The target is a pyridoxamine 5'-phosphate oxidase family protein from Chloroflexota, possibly one domain of it.

Target sequence: MKQITRNIDLNAARDLLERVPRACIAFAHDDEPWAQPVALVWHDNRYRVGIPQTADLQPDSGQEVVLLVDEGIYFFDLRAIYIRGHVQPTEAPTNVPSGYTWFELLPLKTVAWDYGTLREVNDER

Starting binder, a nanobody, numbered like the target sequentially along the chain: EVQLVESGGGLVQTGDSLRLSCAASGSTYDIYPMAWFRQAPGKQRELVARVFGDGSTEYADFAKVRFTISRDTAKQTVYLQMSSLRPEDTAVYYCAVFYFTFAYWGQGTQVTVSS

In silico complex, binder last:
């Protein structure tokens, strides 16, 4: 029995949190899934998510959300960090532009993926 | 807020060398990545080189051999040493500092390489 995994050590994907190539959150609203591109500031091991004030929806205080930070153009170049947790309103971080509503994400589960690593293992066969 | 001031651009001939400088003022940014980008007329802005807080570097393929990025953290200054310049290197060169999602840009410095 063979299982395929794309999970990697979180430290191997730490650069995604430092560069933030793109970030979005997903959350439920009226029993429907919603996704929103967001800003992320990861400072002092705190996840602060900025949602544009022009966005159609904001998560509720205490709501469980998923944050995804990812990069890649092709399937086998994809890397991502998935963070599930609860959000609460917070003050804007220093040195950020106006126009965002800020939440702190309190993580419950973090997973990192690297599709390129799986592709390289298969090539050895 | 951070201000970035580029200098060192100008008109040079094919084969010349040129050193660009970018001074950051305001808050200390020595732990955040700094980079050079360039934009030729009618083209998209493209990465030339980046230096991270730990000193590691990243280069575009066209820059790996001919260009060197370096940082003087005491002066909050990043440099781009350009060698063996070609007309295709003609562009406005921009300095940037990255604060997670956000990028802060300088005004740019023109580099023109004649044949």
């Amino acid at each position: 029995m063979k299982q395929i995994t794309r999970n990697i050590d979180l430290n191997a994907a730490r650069d995604l949190l430092e560069r933030v190539p793109r970030a979005c959150i997903a959350f439920a609203h009226d029993d429907e899934p919603w996704a929103q591109p967001v800003a992320l500031v990861w400072h002092d091991n705190r996840y602060r998510v900025g949602i544009p004030q022009t966005a159609d929806l904001q998560p509720d205080s205490g709501q469980e959300v998923v944050l995804l930070v990812d990069e890649g153009i092709y399937f086998f170049d994809l890397r991502a960090i998935y963070i599930r947790g609860h959000v609460q309103p917070t003050e804007a971080p220093t040195n950020v532009p106006s126009g965002y509503t800020w939440f702190e994400l309190l993580p419950l589960k973090t997973v990192a993926w690297d599709y390129g690593t799986l592709r390289e293992v298969n090539d050895e066969r | 807020e951070v201000q970035l001031v580029e200098s060192g651009g100008g008109l040079v001939q094919t084969g010349d060398s040129l050193r660009l400088s970018c001074a950051a003022s305001g808050s200390t940014y020595d732990i955040y990545p700094m980079a050079w980008f360039r934009q030729a007329p009618g083209k998209q802005r493209e990465l030339v080189a980046r230096v991270f807080g730990d000193g590691s570097t990243e280069y575009a393929d066209f820059a790996k051999v001919r260009f060197t990025i370096s940082r003087d953290t005491a002066k909050q200054t990043v440099y781009l040493q350009m060698s063996s310049l070609r007309p295709e290197d003609t562009a406005v060169y921009y300095c940037a500092v990255f604060y997670f999602t956000f990028a802060y840009w300088g005004q740019g410095t023109q580099v023109t390489v004649s044949s």

Every structure here is modelled, and each shift in binding is a computed prediction that no experiment has checked.

The first variant carries Y29L/T101L/F102W. Were the binder to take on these three changes, the predicted result would be a loss of binding. In the starting design, Y29 in CDR1 only brushes the target's N95. The other two positions are in CDR3 and do more. T101 lies against the target's A39, pairs backbone to backbone with L40, and also hydrogen-bonds through its side chain to the L40 backbone. F102 sits among A39, V41, V96, P97, Y100 and W102, a largely greasy and aromatic surface. The model finds no placement of the variant it can trust, so there are no new contacts to compare. Losing the polar side chain at T101 may contribute, but the three changes arrive together and none can be singled out. The starting design remains the parent.

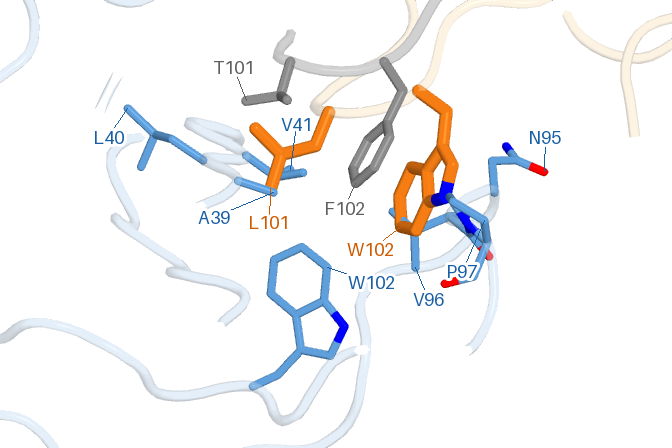
Close-up of T101L and F102W, with the variant laid onto the earlier design's pose: old side chains gray, new ones orange, and target residues including A39, L40, V96 and W102 blue. Throughout, dashed lines are the polar contacts of just the one model drawn; some don't hold up in repeat predictions, and the text doesn't count them.

The next variant is I31F/Y99L/F100G. Owing to these changes, the complex is predicted to strengthen. I31, in CDR1, has no steady partner in the parent, whereas F31 rests on the target's H43. In CDR3, Y99 trades its contacts with V41 and V96 for a contact between L99 and N95. F100 gives up a broad patch (L17, E18, V20, V41 and W42), and G100 merely grazes the target. Around them, the binder's V2 now meets N95, Y32 meets H43 and R50 meets R19. One plausible reading is that removing the bulky F100 ring lets the rest of the binder settle closer, with the new contacts repaying the lost ones. The gain belongs to the set, not to any one change. This variant becomes the parent.

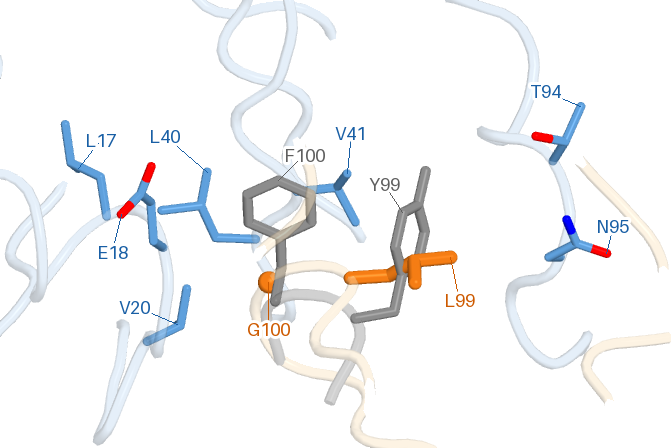
Close-up of Y99L and F100G, near the target's L17, E18, V41 and N95.

From this parent comes F31Y/G53A/T101Q. The three changes leave the nanobody a weaker binder, by prediction. Y31 keeps the contact with the target's H43, and A53, in CDR2, stays as loosely placed near E18 as G53 was. The clearest difference is at position 101. T101 pairs with L40 through its backbone as well as its side chain. Q101 still touches A39, adds V20, and reaches the backbones of V38 and L40 with its side chain, but the backbone-to-backbone bond is gone. Losing that bond may outweigh the extra reach of the longer side chain, though the other two changes can't be excluded. The parent stays.

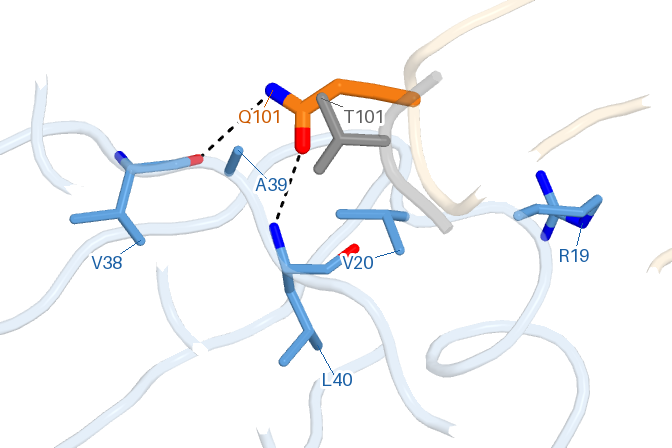
Close-up of T101Q, with the target's V20, V38, A39 and L40.

L99I is tried alone. Were the binder to take on this change, the predicted result would be essentially no change in binding. L99, in CDR3, rests on the target's N95; I99 turns to V41 instead. The two side chains are equally greasy and nearly the same size, so one modest contact probably stands in for the other. With nothing gained, the parent keeps L99.

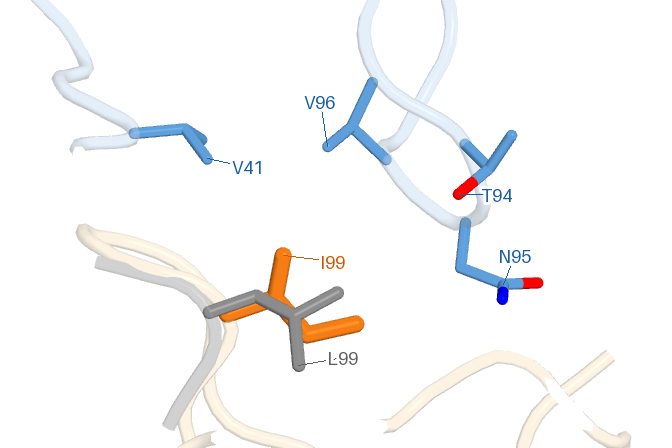
Close-up of L99I, with the target's V41, T94, N95 and V96.

G53S is a single change in CDR2. Owing to it, the complex is predicted to strengthen. G53 has no side chain to offer and only skims the target's E18. S53 makes two kinds of hydrogen bond to that same residue, one from its backbone and one from its side chain. A small polar group facing an acidic residue is a sensible match, and these bonds are the likely source of the gain. The variant with S53 becomes the parent.

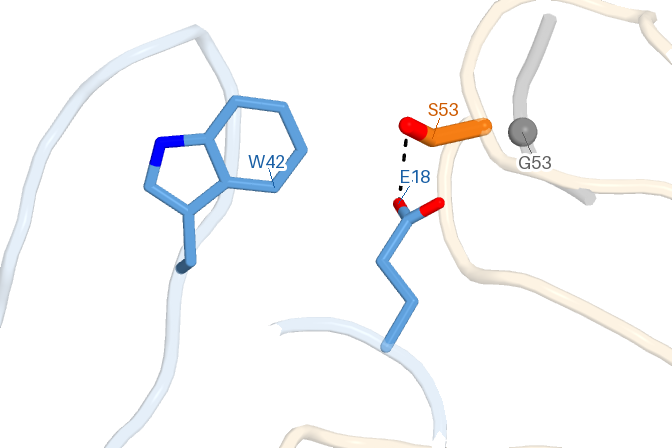
Close-up of G53S, with the target's E18 and W42.

Y32S/R50D/F102W follows. This combination leaves the nanobody a weaker binder in the model. In CDR1, Y32 rests on the target's H43, and S32 is too short to keep any steady contact. In CDR2, R50 lies against the target's R19 with like charges close together; D50 turns that into a salt bridge. In CDR3, W102 touches the same six residues as F102. G100 also gains a backbone-to-backbone bond with V20. On paper the charge swap looks favorable, so the likelier costs are the lost tyrosine and the larger ring at 102, but this variant can't separate them. The parent stays.

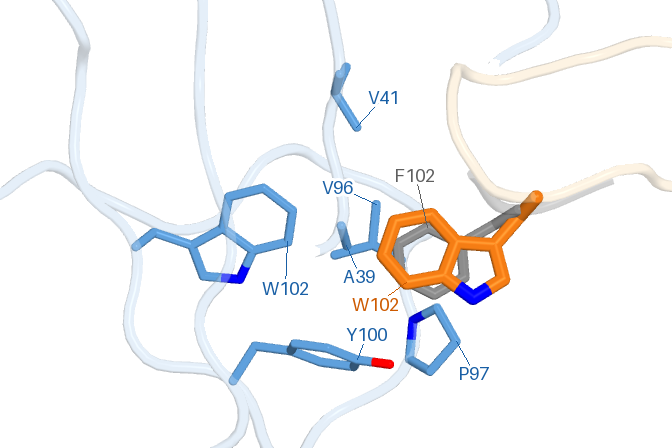
Close-up of F102W, surrounded by the target's A39, V41, V96, P97, Y100 and W102.

F31N tests CDR1 alone. Were the binder to take on this change, the predicted result would be an improvement in binding. The contacts make that hard to explain. F31 rests on the target's H43, while N31 only grazes H43 and E18. Elsewhere, S27 and Y29 lose their hydrogen bonds to N95. The one visible relief is that the binder's R50 no longer sits in a strained like-charge approach to the target's R19, which may be part of the answer but hardly all of it. The variant with N31 becomes the parent all the same.

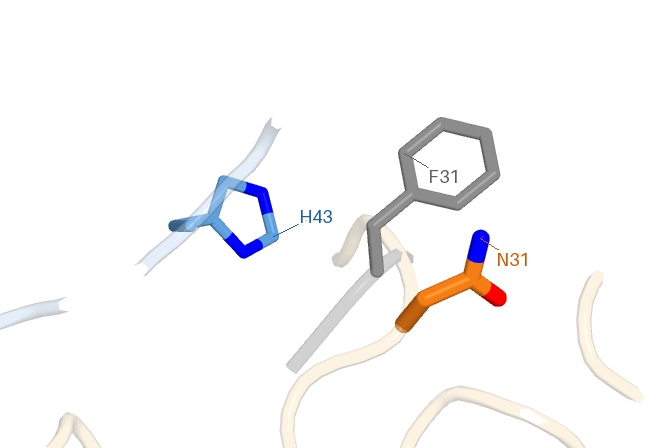
Close-up of F31N, beside the target's H43.

G100L puts a side chain back in the middle of CDR3. Owing to this change, the complex is predicted to weaken greatly. G100 sits close to the target's E18, R19, V20, L40 and V41 without pressing on any of them. With L100, the model no longer settles on a placement it trusts, so the new contacts can't be read. The likely reason is size: a loop lying this close has little room for a branched side chain. The starting design did hold F100 here, but with different neighbors at 31, 53 and 99. The parent keeps G100.

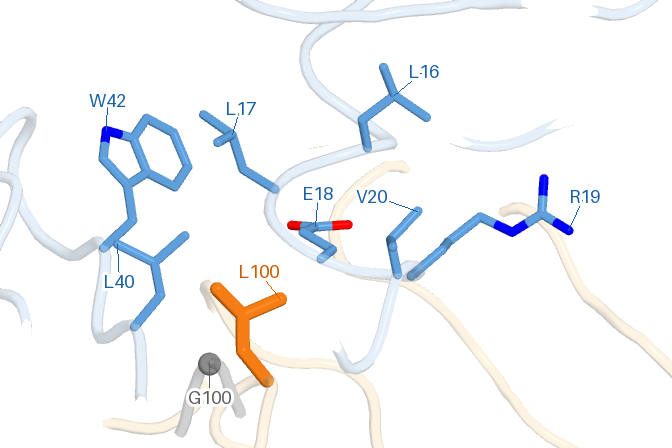
Close-up of G100L, near the target's L17, E18, V20, L40 and W42.

R50Y/F52M/Y104R changes two CDR2 positions and one in CDR3. Together they leave the nanobody a much weaker binder, by prediction. Y50 still lies against the target's R19, as R50 did. M52 keeps D15 and E18 but loses the contact F52 had with R19. R104 still hydrogen-bonds to the backbone of N95, as Y104 did. S27 even regains a bond to N95, while the binder's E58 now sits near D15, acid beside acid. That repulsion and the lost aromatic ring are both unfavorable, yet they seem small beside so large a drop. The contacts leave much of it unexplained, and no single change can be blamed. The parent stays.

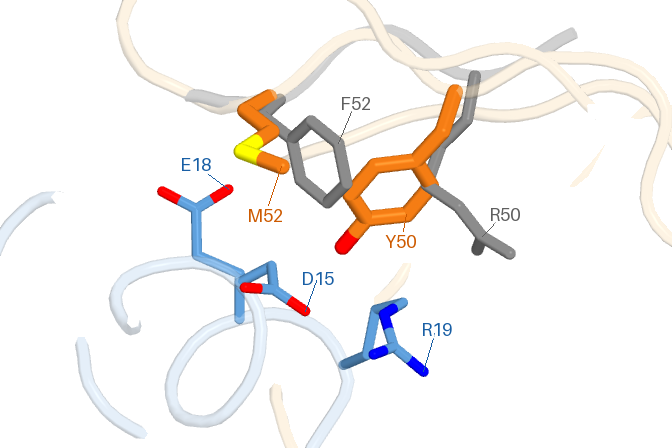
Close-up of R50Y and F52M, with the target's D15, E18 and R19.

G26D lies at the start of CDR1. Were the binder to take on this change, the predicted result would be almost no change in binding. Neither G26 nor D26 has a steady contact with the target. Nearby, Y29 picks up both packing and a hydrogen bond at N95, but this brings no clear benefit. The new charge probably sits too far from the surface to matter much by itself. The parent keeps G26.

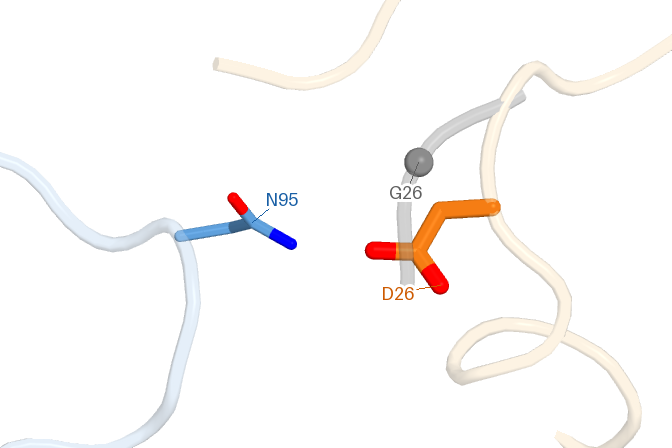
Close-up of G26D, with the target's N95.

S53R returns to the CDR2 position beside E18. Owing to this change, the complex is predicted to weaken greatly. S53 holds the target's E18 with both its backbone and its side chain. R53 gives up those hydrogen bonds for a salt bridge to E18 and packing against E18 and H43, and the neighboring R50 loses its contact with R19. Opposite charges do meet, so charge is not the problem. More likely, the long side chain disturbs a spot that suits a small one. The parent keeps S53.

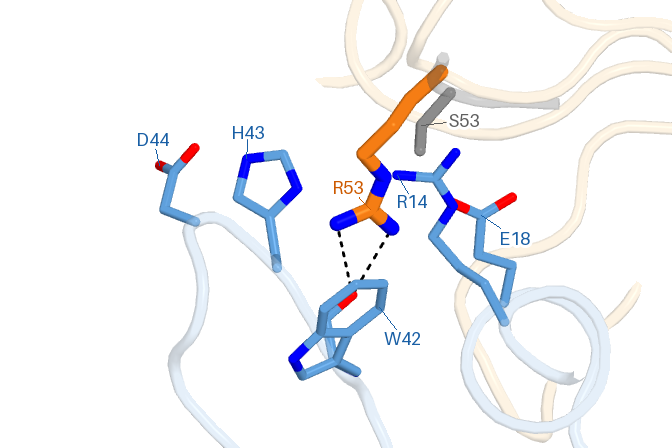
Close-up of S53R, with the target's R14, E18, W42 and H43.

F102W is now tried by itself. The change leaves the nanobody a weaker binder in the prediction. W102 touches the same residues as F102: A39, V41, V96, P97, Y100 and W102 of the target. The differences appear in CDR2, where F52 loses its contact with R19 and R50 comes close to R19 with like charge. A plausible inference is that the bigger double ring fits this pocket less easily and shifts the binder slightly, at the expense of CDR2. The parent keeps F102.

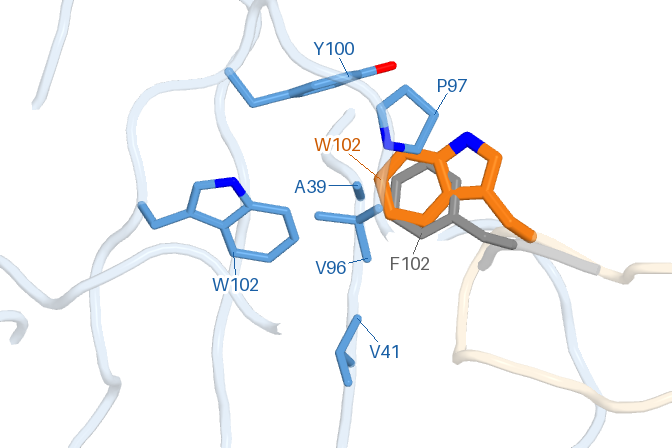
Close-up of F102W as a single change, with the target's V41, V96, P97, Y100 and W102.

G26D/Y29V/P33M gathers three changes in CDR1. Were the binder to take them on, the predicted result would be an improvement in binding. D26 and V29 each graze the target's N95, where neither predecessor has a steady contact. P33 rests on E18, and M33 covers both E18 and R19. T28 gains packing on T94, Y32 adds V41, and F98 moves onto R19, while R50 and F52 let go of R19. The longer, flexible methionine is a reasonable contributor. Since G26D alone made little difference in the earlier parent, the gain probably needs Y29V, P33M or the combination, but nothing here tells them apart. This variant becomes the parent.

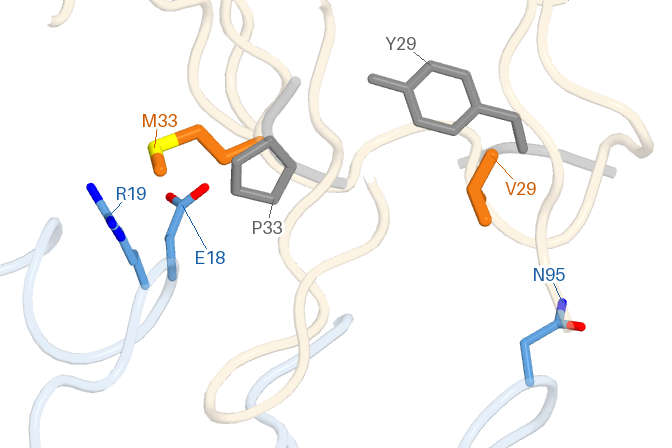
Close-up of Y29V and P33M, with the target's E18, R19 and N95.

F98W sits at the edge of CDR3. Owing to this change, the complex is predicted to stay about as it was. F98 and W98 both lie against the target's R19, and either aromatic ring can cover an arginine. G100 loses a backbone-to-backbone bond with E18, which may cancel whatever the larger ring offers. The parent keeps F98.

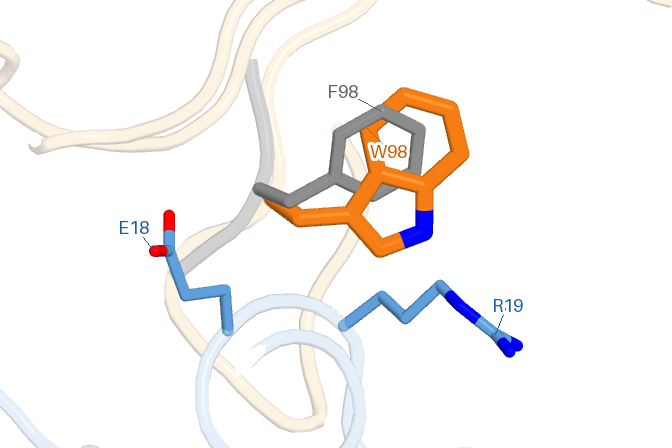
Close-up of F98W, with the target's E18 and R19.

Y32T shortens a CDR1 side chain. The change leaves the nanobody a weaker binder, according to the model. Y32 lies across the target's V41 and H43, whereas T32 only skims H43 and E18, and T28 loses its packing on T94. The small side chain probably can't replace the surface that the tyrosine ring covers. The parent keeps Y32.

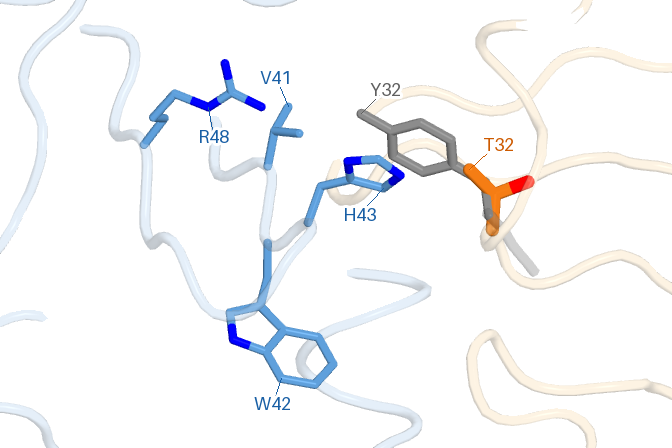
Close-up of Y32T, with the target's V41, W42, H43 and R48.

T28V removes a hydroxyl from CDR1. Were the binder to take on this change, the predicted result would be little or no change in binding. T28 packs on the target's T94 and hydrogen-bonds to N95; V28 has no steady contact at all. Meanwhile N31 gains both packing and a hydrogen bond at H43, which may make up for the loss. The parent keeps T28.

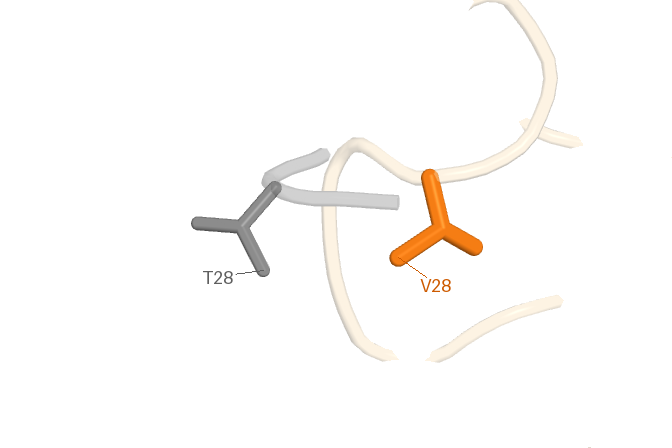
Close-up of T28V, with the old binder laid onto the new pose and no target residue near enough to be drawn.

F102L replaces the CDR3 ring with a smaller, non-aromatic side chain. Owing to this change, the complex is predicted to weaken greatly. F102 reaches six target residues, and L102 keeps only V96 and P97, losing A39, V41, Y100 and W102. M33 gains a backbone hydrogen bond to E18 and T101 gains packing on V20 and L40, but T28 loses its contacts with T94 and N95, and Y32 loses V41. Leucine is greasy enough, so the likely shortfall is the size and aromatic face of the ring. The parent keeps F102.

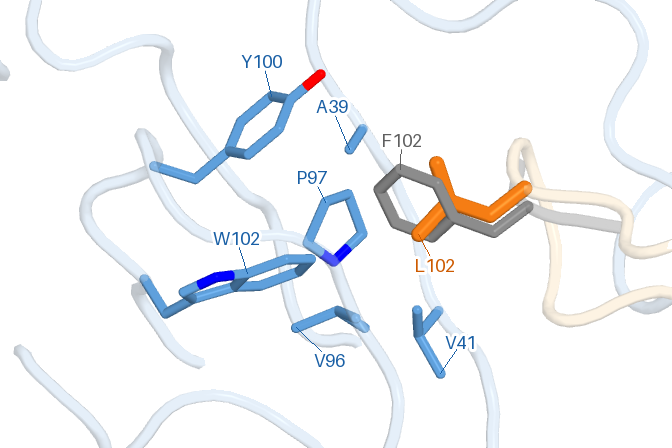
Close-up of F102L, with the target's A39, V41, V96, P97, Y100 and W102.

The overall best is therefore the parent that took on G26D/Y29V/P33M, which also carries N31, S53, L99 and G100. It is predicted to bind far better than the starting design, and its modelled interface is a confident one.

Final binder: EVQLVESGGGLVQTGDSLRLSCAASDSTVDNYMMAWFRQAPGKQRELVARVFSDGSTEYADFAKVRFTISRDTAKQTVYLQMSSLRPEDTAVYYCAVFLGTFAYWGQGTQVTVSS

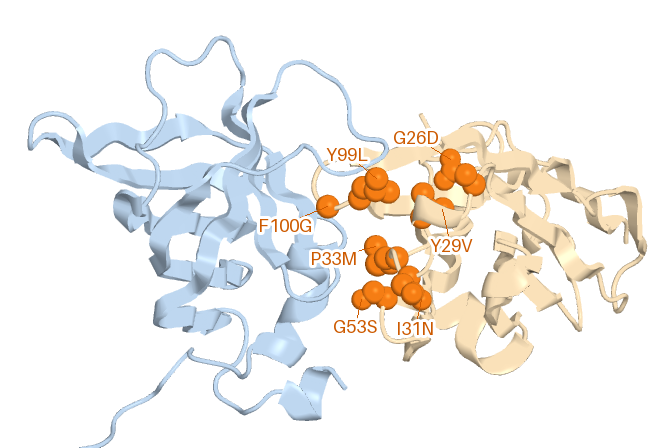
The whole final complex, target pale blue and binder pale orange, with the side chains that differ from the start shown as orange spheres.

Taken together, the predictions favor a binder that anchors CDR3 with a phenylalanine at 102, set among the target's A39, V41, V96, P97, Y100 and W102. Tryptophan there is predicted to be worse and leucine far worse, so both ring and size seem to count. Beside it, T101 pairs with the target's L40 through backbone and side chain. Both replacements tried there came in weaker combinations, so keeping threonine is sensible but not proven. G100 is best left without a side chain in the evolved design, while 99 accepts leucine or isoleucine and 98 accepts phenylalanine or tryptophan.

In CDR2, the acidic E18 favors a small hydrogen-bonding residue, and S53 serves it better in the model than glycine or a long arginine. The final design also sets R50 against D15 and D54 against R14 as salt bridges. These are reasonable pairings to keep, though D54 was never varied and R50 changed only alongside other positions. F52 and Y104 deserve the same caution, since they were altered only together.

In CDR1, a tyrosine at 32 is favored for covering V41 and H43, and small polar replacements are best avoided. Asparagine at 31 is favored over phenylalanine, for reasons the contacts don't settle. M33, reaching E18 and R19, looks useful, but its share of the gain is untested. The broader lesson is that a new salt bridge or a longer contact list does not ensure stronger predicted binding: this target appears to want an aromatic anchor in its greasy pocket, small polar groups by E18, and a close-lying CDR3 loop free of extra bulk.